The binder covered a surface of pyruvate synthase subunit PorC from Methanosarcina barkeri made up of an exposed strand, the helix beside it, and loops bearing phenylalanine, proline and arginine side chains. All structures and effects on binding described here were computed by a prediction model, and none was measured in a laboratory.

Target sequence: MKEIRIHGRGGQGSVTAAEMLSVAAFEDGKFSQAFPAFGVERRGAPVQAFTRINNNPIRLRSQVYTPDYVIVQDATLLETVDVASGVKDDGIIIVNTTENPESLKLNTKARVMTVDATKVAMDIIGVPIVNTVLLGAFAGATGEINVESIQHAIRARFSGKVGEKNANAIQKAYKLIRGEEA

Starting 93-residue minibinder: MSEEIKKSAEIIKKAFKEKGIPLIKEEETEDSYLLVYKAPNGEIFEFYFDFKKPYVVTKQLYVFNEKGEVTVYISYVRREDVKEFLEVILKDY

Modelled complex:
Amino acid sequence: MKEIRIHGRGGQGSVTAAEMLSVAAFEDGKFSQAFPAFGVERRGAPVQAFTRINNNPIRLRSQVYTPDYVIVQDATLLETVDVASGVKDDGIIIVNTTENPESLKLNTKARVMTVDATKVAMDIIGVPIVNTVLLGAFAGATGEINVESIQHAIRARFSGKVGEKNANAIQKAYKLIRGEEA
Amino acid sequence: MSEEIKKSAEIIKKAFKEKGIPLIKEEETEDSYLLVYKAPNGEIFEFYFDFKKPYVVTKQLYVFNEKGEVTVYISYVRREDVKEFLEVILKDY
Repeated sequence: MKEIRIHGRGGQGSVTAAEMLSVAAFEDGKFSQAFPAFGVERRGAPVQAFTRINNNPIRLRSQVYTPDYVIVQDATLLETVDVASGVKDDGIIIVNTTENPESLKLNTKARVMTVDATKVAMDIIGVPIVNTVLLGAFAGATGEINVESIQHAIRARFSGKVGEKNANAIQKAYKLIRGEEA
Repeated sequence: MSEEIKKSAEIIKKAFKEKGIPLIKEEETEDSYLLVYKAPNGEIFEFYFDFKKPYVVTKQLYVFNEKGEVTVYISYVRREDVKEFLEVILKDY
């Protein structure tokens, strides 16, 4: 079983990203579970959402305390939130930032990877909405979910040109985090 | 409603009847079907079929503390996997 924690600010679509991962896991023939952190979401405040992915049905009703993977939607969270908390030593933390991973100085044994998802969103979608773009980076960094399944889930949720722009941005982020494109 | 969806819905109804967990809501629209069950411990189980989607959207709602805070676990389950899914999530009932 793999557990993902998504850190964002209220209004950044962290729960939507968790649900999209869950639909993509379904496309890959897996079982999944998506859920928000407890509490009231306030715009701009730190929030969390979670996805579990497994080859068998998931019985758990607990929070995620020891994630395999972490996605950080907004690098300003690093100053006020311990985004590495409980991450497994062989885990991966993906941060939306212009900085190199080593400059972030996160206290963890997990691999820290970065992508400028905001620039990808601005260039391809035209708005700084990064939650979907970071799912492409997730697929590229972890290999847990096929990027094509994420793109299919996105097109099913957002029709027309919006869906296509998001799918293209997802593929760009996938390639960038893998070092396959500049 | 397709025969595949009817089959999945009957599997759900049978499983919950066997566990003695009552149906509290059943709704069919032109393009969807909803089953809602409530266990004596207060856990709520929702099964939503969008007729245009290949999956059942499942929700398990649970009150986890004395403050009355709820959590929801959302799963997207293949219609052919519904029986296996129910065997796991109802194991303790």

The binder's fifth strand paired with the target through a backbone hydrogen bond from its Ile74 to target Ala34, while its second helix lay against target Pro57 and Arg59. Each variant was made from, and compared with, the current lead, which was initially the starting design.

## Variant 1: Q60H and E84K

Binder Gln60, in the fourth strand, grazed target Arg61, and Glu84, in the second helix, rested on target Pro57. With Q60H and E84K, the design was predicted to bind more tightly and became the current lead. His60 hydrogen-bonded to target Arg61, while Lys84 kept the proline contact and bonded to target Asn56. Either new bond could have contributed.

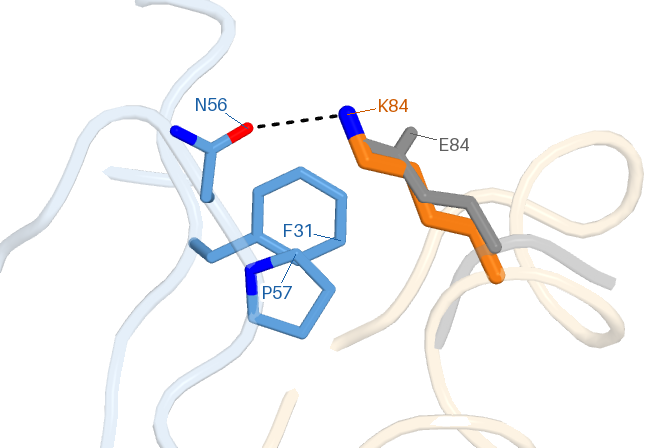
E84K beside target Phe31, Asn56 and Pro57, with the old side chain gray, the new one orange and target residues blue. Here and below, any dashes link polar atoms that lie close in one sampled model; the discussion ignores those that don't recur across predictions.

## Variant 2: S75T and R78H

Binder Ser75, in the fifth strand, hydrogen-bonded to the backbone of target Ser32, and loop residue Arg78 lay against target Phe26. When S75T and R78H were made, the modelled binder bound equally well, and the lead stood. Both contacts survived, probably because threonine retains a hydroxyl and histidine can also cover an aromatic ring.

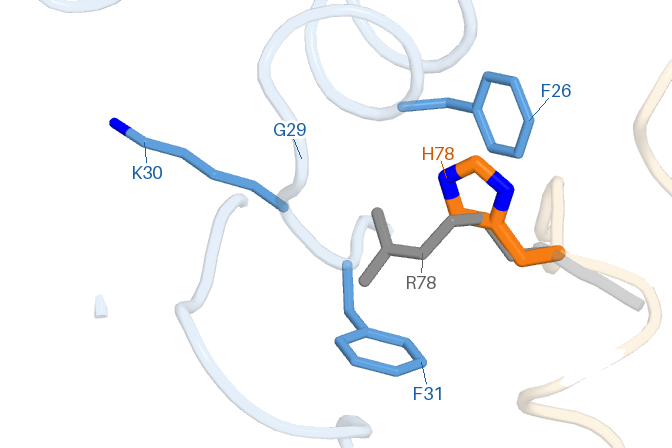
R78H with target Phe26, Gly29, Lys30 and Phe31.

## Variant 3: K53Y and K91W

Binder loop residue Lys53 brushed target Ala156, and Lys91, in the second helix, touched the similarly charged target Arg59. K53Y with K91W made no appreciable difference to predicted binding and was not kept. Tyr53 bonded to the Ala156 backbone and Trp91 met Arg59 without repulsion, but lost contacts with target Phe26 and Phe38 may have offset this.

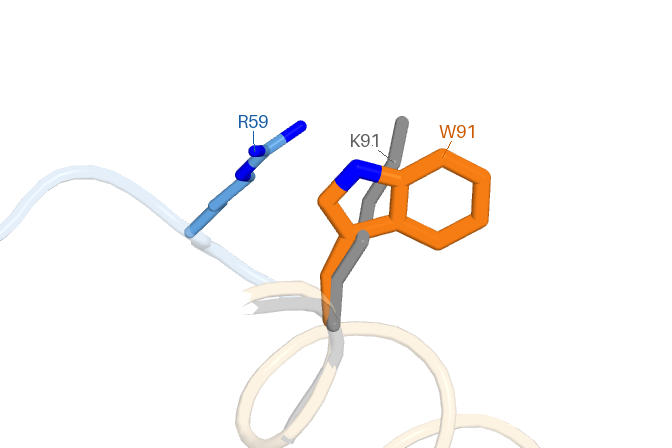
K91W beside target Arg59.

## Variant 4: R78E and I89F

R78E changed the binder arginine on target Phe26, and I89F enlarged a second-helix residue that scarcely reached target Ile58 and Arg61. The pair amounted to a predicted downgrade and was dropped. Glu78 stayed on Phe26 and Phe89 engaged Arg61, but hydrogen bonds from binder Tyr76 to target Glu19 and from binder Lys84 to target Asn56 disappeared, possibly reflecting a shifted fit.

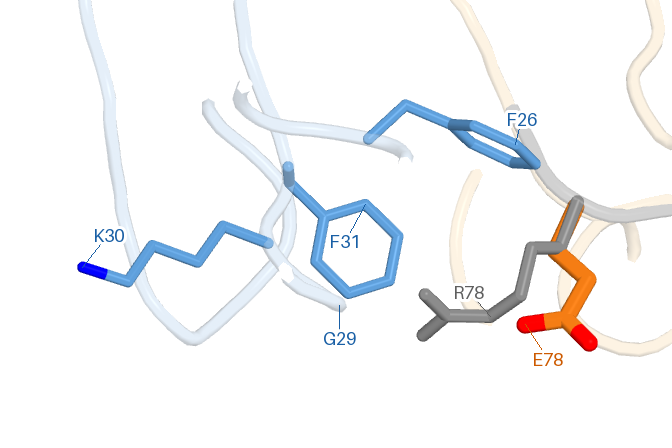
R78E with target Phe26, Gly29, Lys30 and Phe31.

## Variant 5: V70S and K84E

Binder Val70, in the fifth strand, had no persistent target contact, whereas Lys84 engaged target Asn56 and Pro57. With V70S and K84E, the design was expected to bind much like the current lead, which was retained. Ser70 grazed target Phe38, and Glu84 kept only the proline contact, suggesting that the Asn56 bond was dispensable.

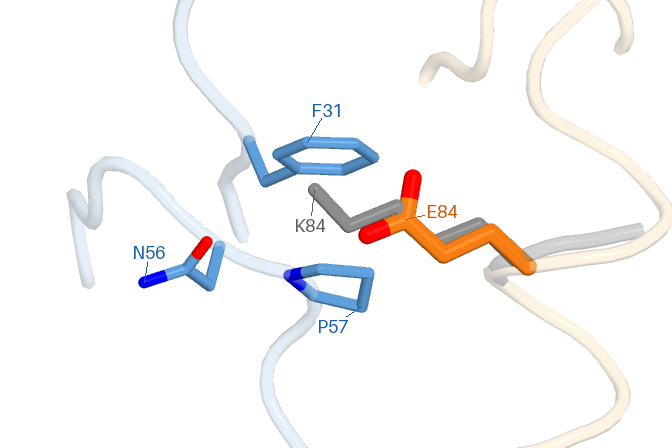
K84E beside target Phe31, Asn56 and Pro57.

## Variant 6: Y62D and D92Y

Binder Tyr62, in the fourth strand, leaned on target Arg61, and loop residue Asp92 formed a salt bridge with target Arg59. Once Y62D and D92Y were made, computed binding stayed level, and neither was adopted. Asp62 had no stable partner, and Tyr92 lay against Arg59. New bonds from binder Glu43 and Tyr93 to target Arg61 may have compensated.

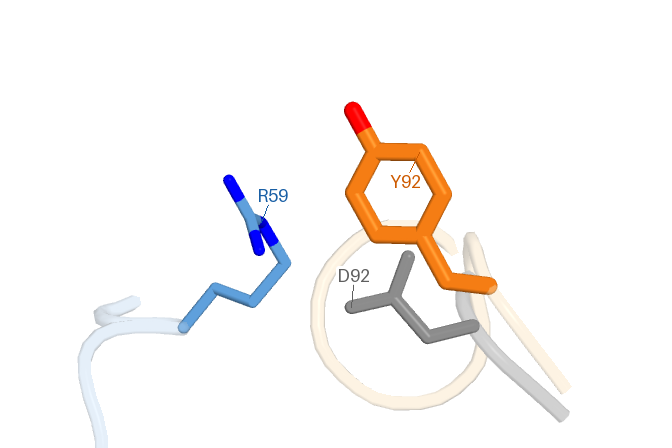
D92Y beside target Arg59.

## Variant 7: T71V and K91W

Binder Thr71, in the fifth strand, touched target Phe38 and bonded to the backbone of target Pro36, while Lys91 adjoined target Arg59. In the prediction, T71V with K91W was a non-event for binding, leaving the lead unchanged. Trp91 stayed on Arg59, and Val71 contacted target Phe35, Pro36 and Phe38. This nonpolar packing may have balanced the lost hydrogen bond.

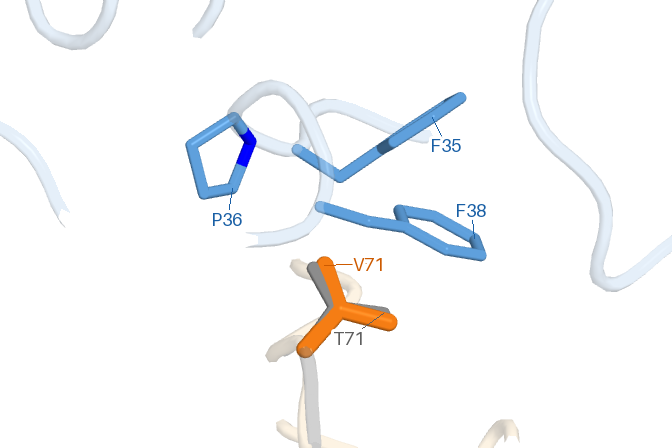
T71V with target Phe35, Pro36 and Phe38.

## Variant 8: F64M and Y76Q

Binder loop residue Phe64 touched target Phe38. Tyr76, in the fifth strand, covered Ser22, Val23 and Phe26 of the target helix and bonded to its Glu19. F64M with Y76Q counted as neutral for predicted binding and was set aside. Met64 only skimmed Phe38, but Gln76 covered the same helix patch and hydrogen-bonded to Ser22 and the Val23 backbone, plausibly standing in for tyrosine.

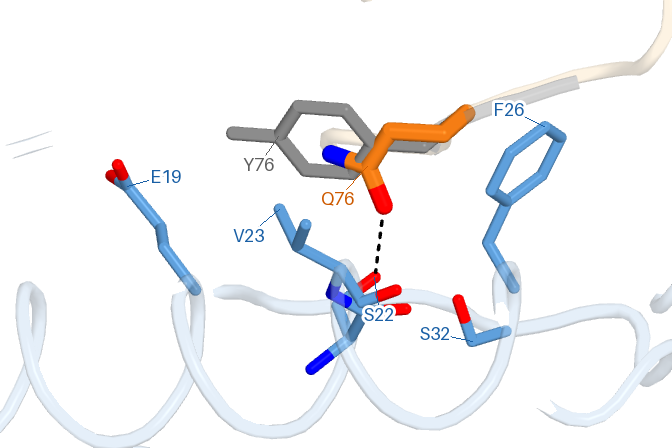
Y76Q with target Glu19, Ser22, Val23 and Phe26.

## Variant 9: Y62I and Y76I

Y62I and Y76I replaced the binder tyrosines on target Arg61 and the target helix, respectively. This variant was predicted to bind slightly more loosely and was not kept. Both isoleucines preserved the packing, but hydrogen bonds to target Glu19 and Pro36 were lost, which may account for the small cost.

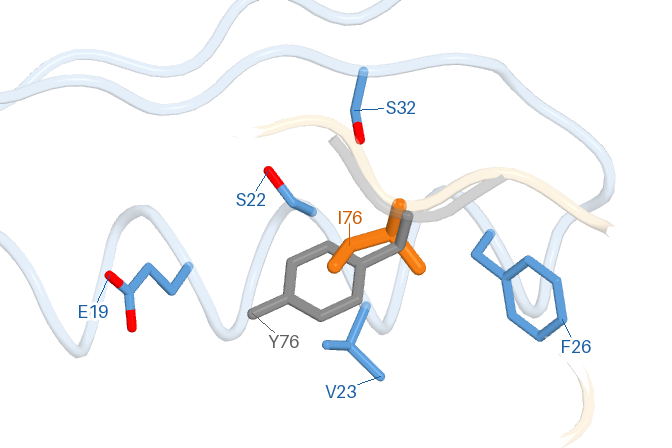
Y76I with target Glu19, Ser22, Val23 and Phe26.

## Variant 10: I74W and Y76T

Binder Ile74 touched target Glu19 and paired with target Ala34, near Tyr76 on the target helix. When I74W and Y76T were made, predicted binding was far worse, and both were rejected. Trp74 kept the pairing and spread onto target Ser22 and Val23, while Thr76 bonded to Ser22 and touched target Phe26 but left Val23. The redistributed bulk may have seated the strand poorly.

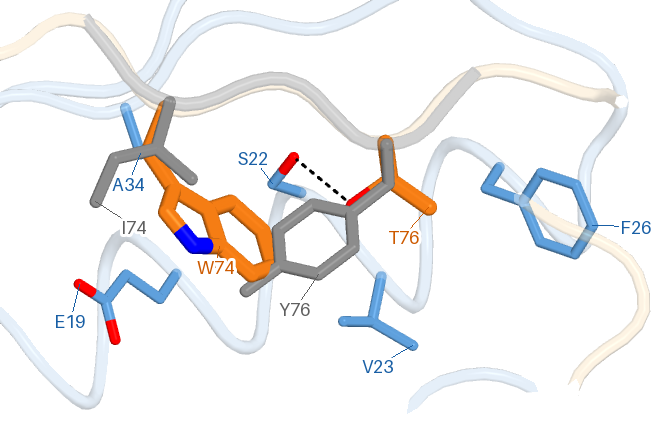
I74W and Y76T with target Glu19, Ser22, Val23, Phe26 and Ala34.

## Variant 11: Y73F and Y76E

Binder Tyr73, in the fifth strand, lay among target Gln33, Phe35 and Arg61 and bonded to the backbone of target Ser62, while Tyr76 covered the target helix. Y73F with Y76E represented a large predicted loss and was discarded. Packing persisted and Glu76 bonded to target Ser22, but both tyrosine hydrogen bonds vanished. A carboxylate beside nonpolar residues and the acidic target Glu19 was a likely liability.

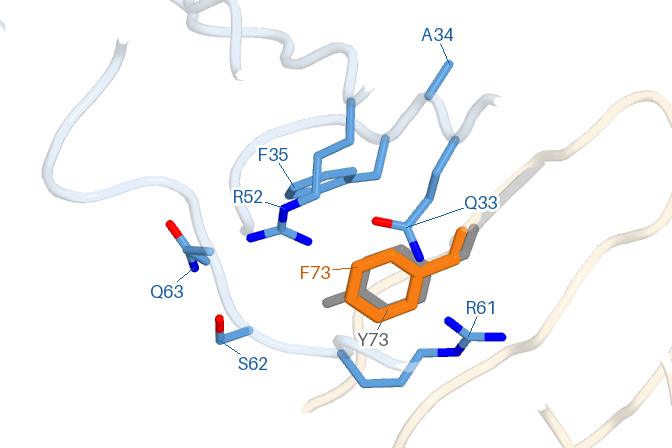
Y73F with target Gln33, Phe35, Arg61 and Ser62.

## Variant 12: Y73F and K84E

Y73F again removed the binder hydroxyl bonded to target Ser62, and K84E removed the amine bonded to target Asn56. The pair was neutral for modelled binding, and the lead stood. Both residues kept their packing without those bonds. This tolerance pointed to Y76E as the likelier cause of the preceding loss.

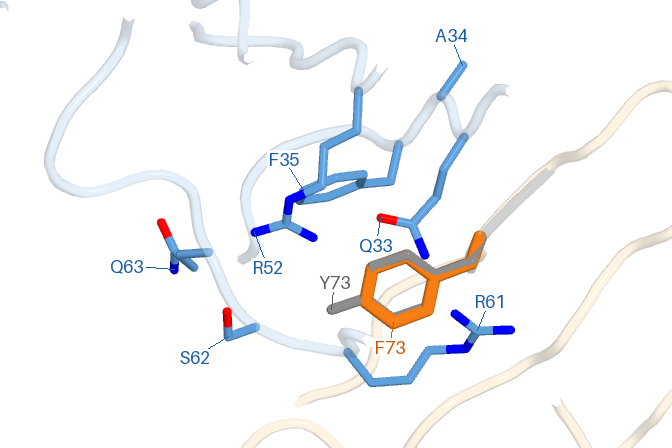
Y73F among target Gln33, Phe35, Arg61, Ser62 and Gln63.

## Variant 13: H60E and V88N

Binder His60 bonded to target Arg61, and Val88, in the second helix, sat against target Pro57 and Arg59. With H60E and V88N, the design was predicted to bind far more loosely and was dropped. Glu60 formed a salt bridge with Arg61, and Asn88 bonded to target Ile58 and Arg59, but binder Asp92 lost its salt bridge. The new polar contacts may not have repaid that loss and the cost of shedding water.

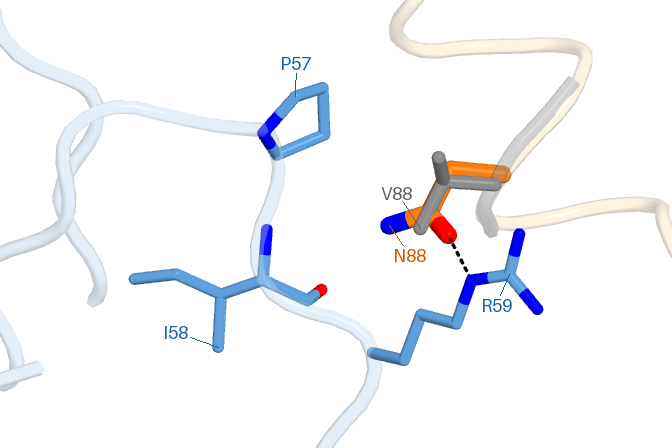
V88N with target Pro57, Ile58 and Arg59.

## Variant 14: T71V and Y73F

Binder Thr71 and Tyr73 hydrogen-bonded to the backbones of target Pro36 and Ser62, respectively. When T71V and Y73F were made together, the binder was predicted to bind better, and this became the current lead. Val71 contacted target Pro36 and Phe38, and Phe73 added Phe38 to its partners, although binder Tyr76 lost its bond to target Glu19. Each replacement had appeared in a neutral pair, so the two may cooperate as a continuous nonpolar surface.

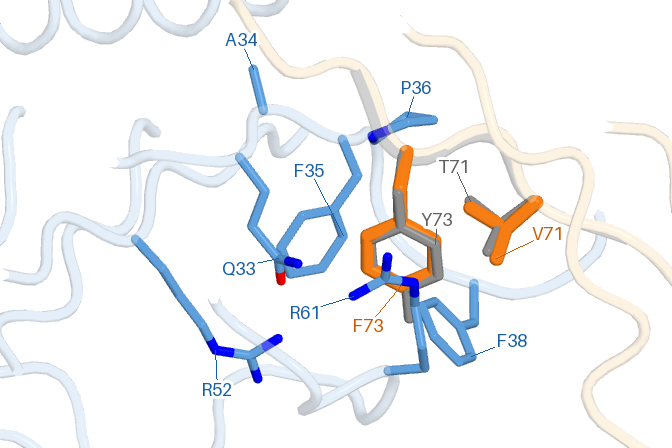
Y73F and T71V with target Gln33, Phe35, Pro36, Phe38 and Arg61.

## Variant 15: K84F and F85L

Binder Lys84 engaged target Asn56 and Pro57, and its neighbor Phe85 grazed that proline. K84F with F85L was a loss for computed binding and was not adopted. Both new side chains only brushed Pro57, and the Asn56 bond was gone. Since glutamate at position 84 had been tolerated without that bond, poorer packing seemed the likelier cause.

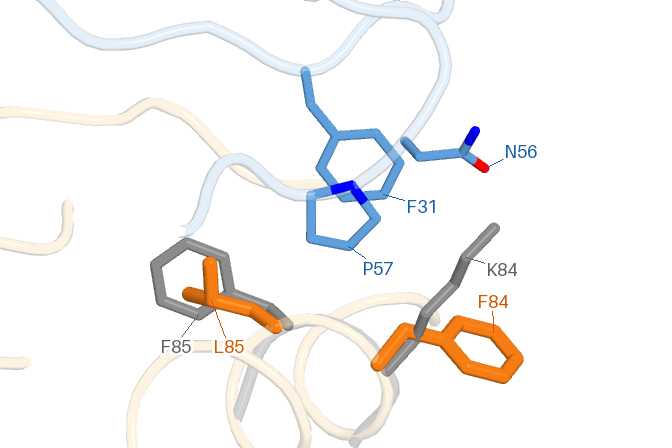
K84F and F85L with target Phe31, Asn56 and Pro57.

## Variant 16: S75H and Y76L

Binder Ser75 bonded to the backbone of target Ser32, and Tyr76 now rested on target Ser22 and Val23. S75H with Y76L amounted to a large predicted downgrade and was rejected. His75 switched to target Gln33, while Leu76 touched target Val23 and Phe26 but not Ser22. Losing a small hydroxyl residue at the strand pairing, altered helix coverage, or both could have been responsible.

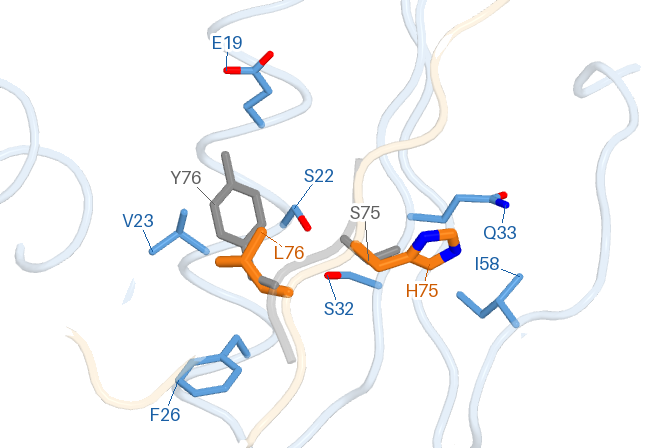
Y76L and S75H with target Ser22, Val23, Phe26, Ser32 and Gln33.

## Variant 17: Y55S and V88W

Binder loop residue Tyr55 lay on target Phe26, and Val88 on target Pro57 and Arg59. With Y55S and V88W, the design was expected to bind more loosely, so the lead stood. Ser55 still touched Phe26 and Trp88 extended to target Asn56, but binder His60 lost its bond to target Arg61. Serine may have offered too little surface, or tryptophan too much bulk.

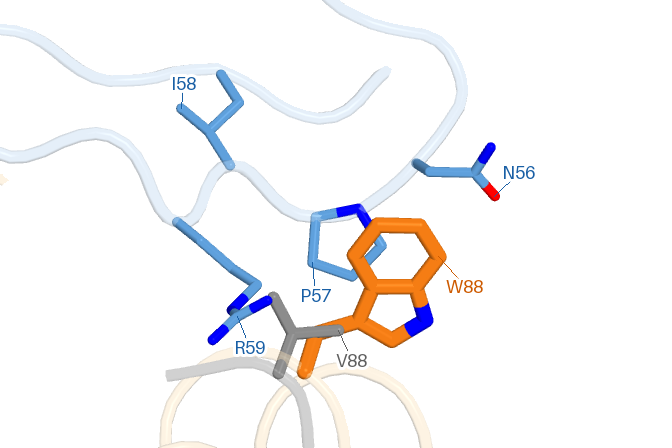
V88W with target Asn56, Pro57, Ile58 and Arg59.

## Variant 18: F64W and D92Q

Binder Phe64 contacted target Phe38, and Asp92 paired with the charge of target Arg59. Making F64W and D92Q worsened predicted binding, and neither was kept. Trp64 remained on Phe38, while Gln92 touched Arg59 without a salt bridge. That loss may have mattered here because, unlike in variant 6, no new bonds formed elsewhere.

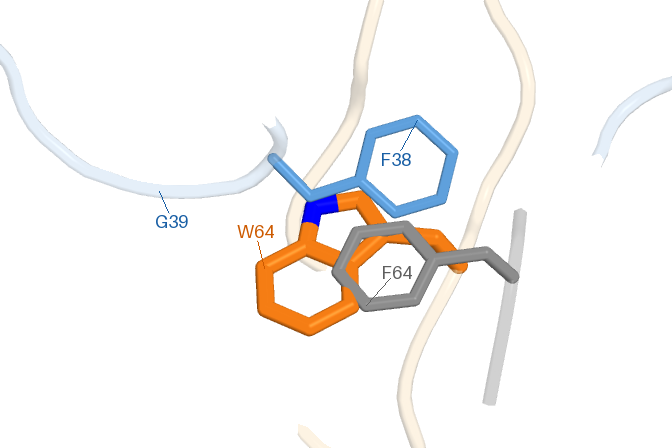
F64W beside target Phe38 and Gly39.

## Variant 19: Y55M and V70S

Binder Tyr55 rested on target Phe26, whereas Val70 had no lasting target contact. Y55M with V70S was a slight gain for predicted binding and was carried forward. Met55 stayed on Phe26 and Ser70 found no stable partner, so the contacts did not explain the gain.

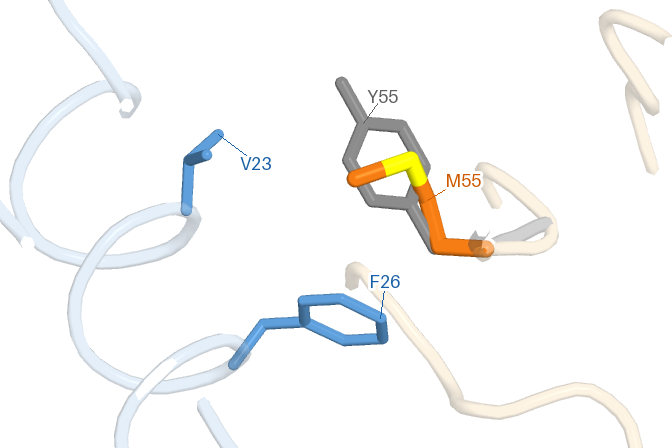
Y55M beside target Val23 and Phe26.

## Final design and target preferences

Variant 19 was the best design overall. It carried Y55M, Q60H, V70S, T71V, Y73F and E84K and was predicted to bind far better than the start, with a confidently modelled interface.

Final sequence: MSEEIKKSAEIIKKAFKEKGIPLIKEEETEDSYLLVYKAPNGEIFEFYFDFKKPMVVTKHLYVFNEKGESVVFISYVRREDVKKFLEVILKDY

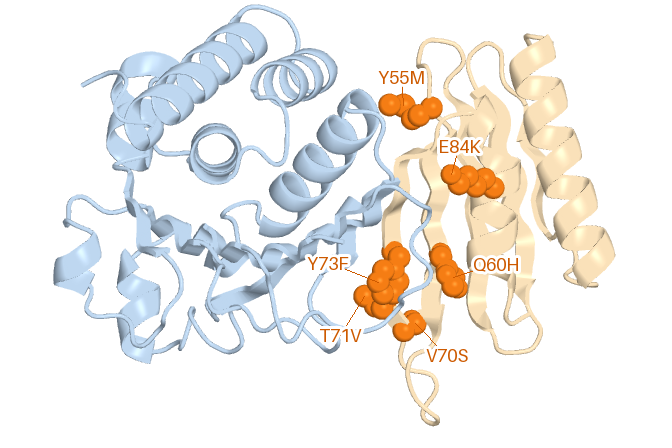
The final complex, with the target pale blue, the binder pale orange and side chains that differ from the start as orange spheres.

Because replacements came in pairs, preferences at single positions remained inferences. The predictions favored a binder strand held to target Ala34 and Ser32 by Ile74 and a small hydroxyl residue at position 75, with nonpolar Val71 and Phe73 together covering the patch around target Phe35 and Phe38. Against the target helix, they favored tyrosine at binder position 76, tolerated glutamine there, and suited methionine or tyrosine at 55. Along the target's arginine-bearing loop, they favored binder His60, compact nonpolar Val88 and acidic Asp92, with lysine or glutamate at 84.

The largest predicted losses accompanied glutamate, threonine or leucine at binder position 76, bulkier rings at 74 or 75, and Glu60 combined with Asn88, making these the replacements to avoid. Overall, the predictions favored well-fitted packing around an intact strand pairing more consistently than added hydrogen bonds or larger side chains.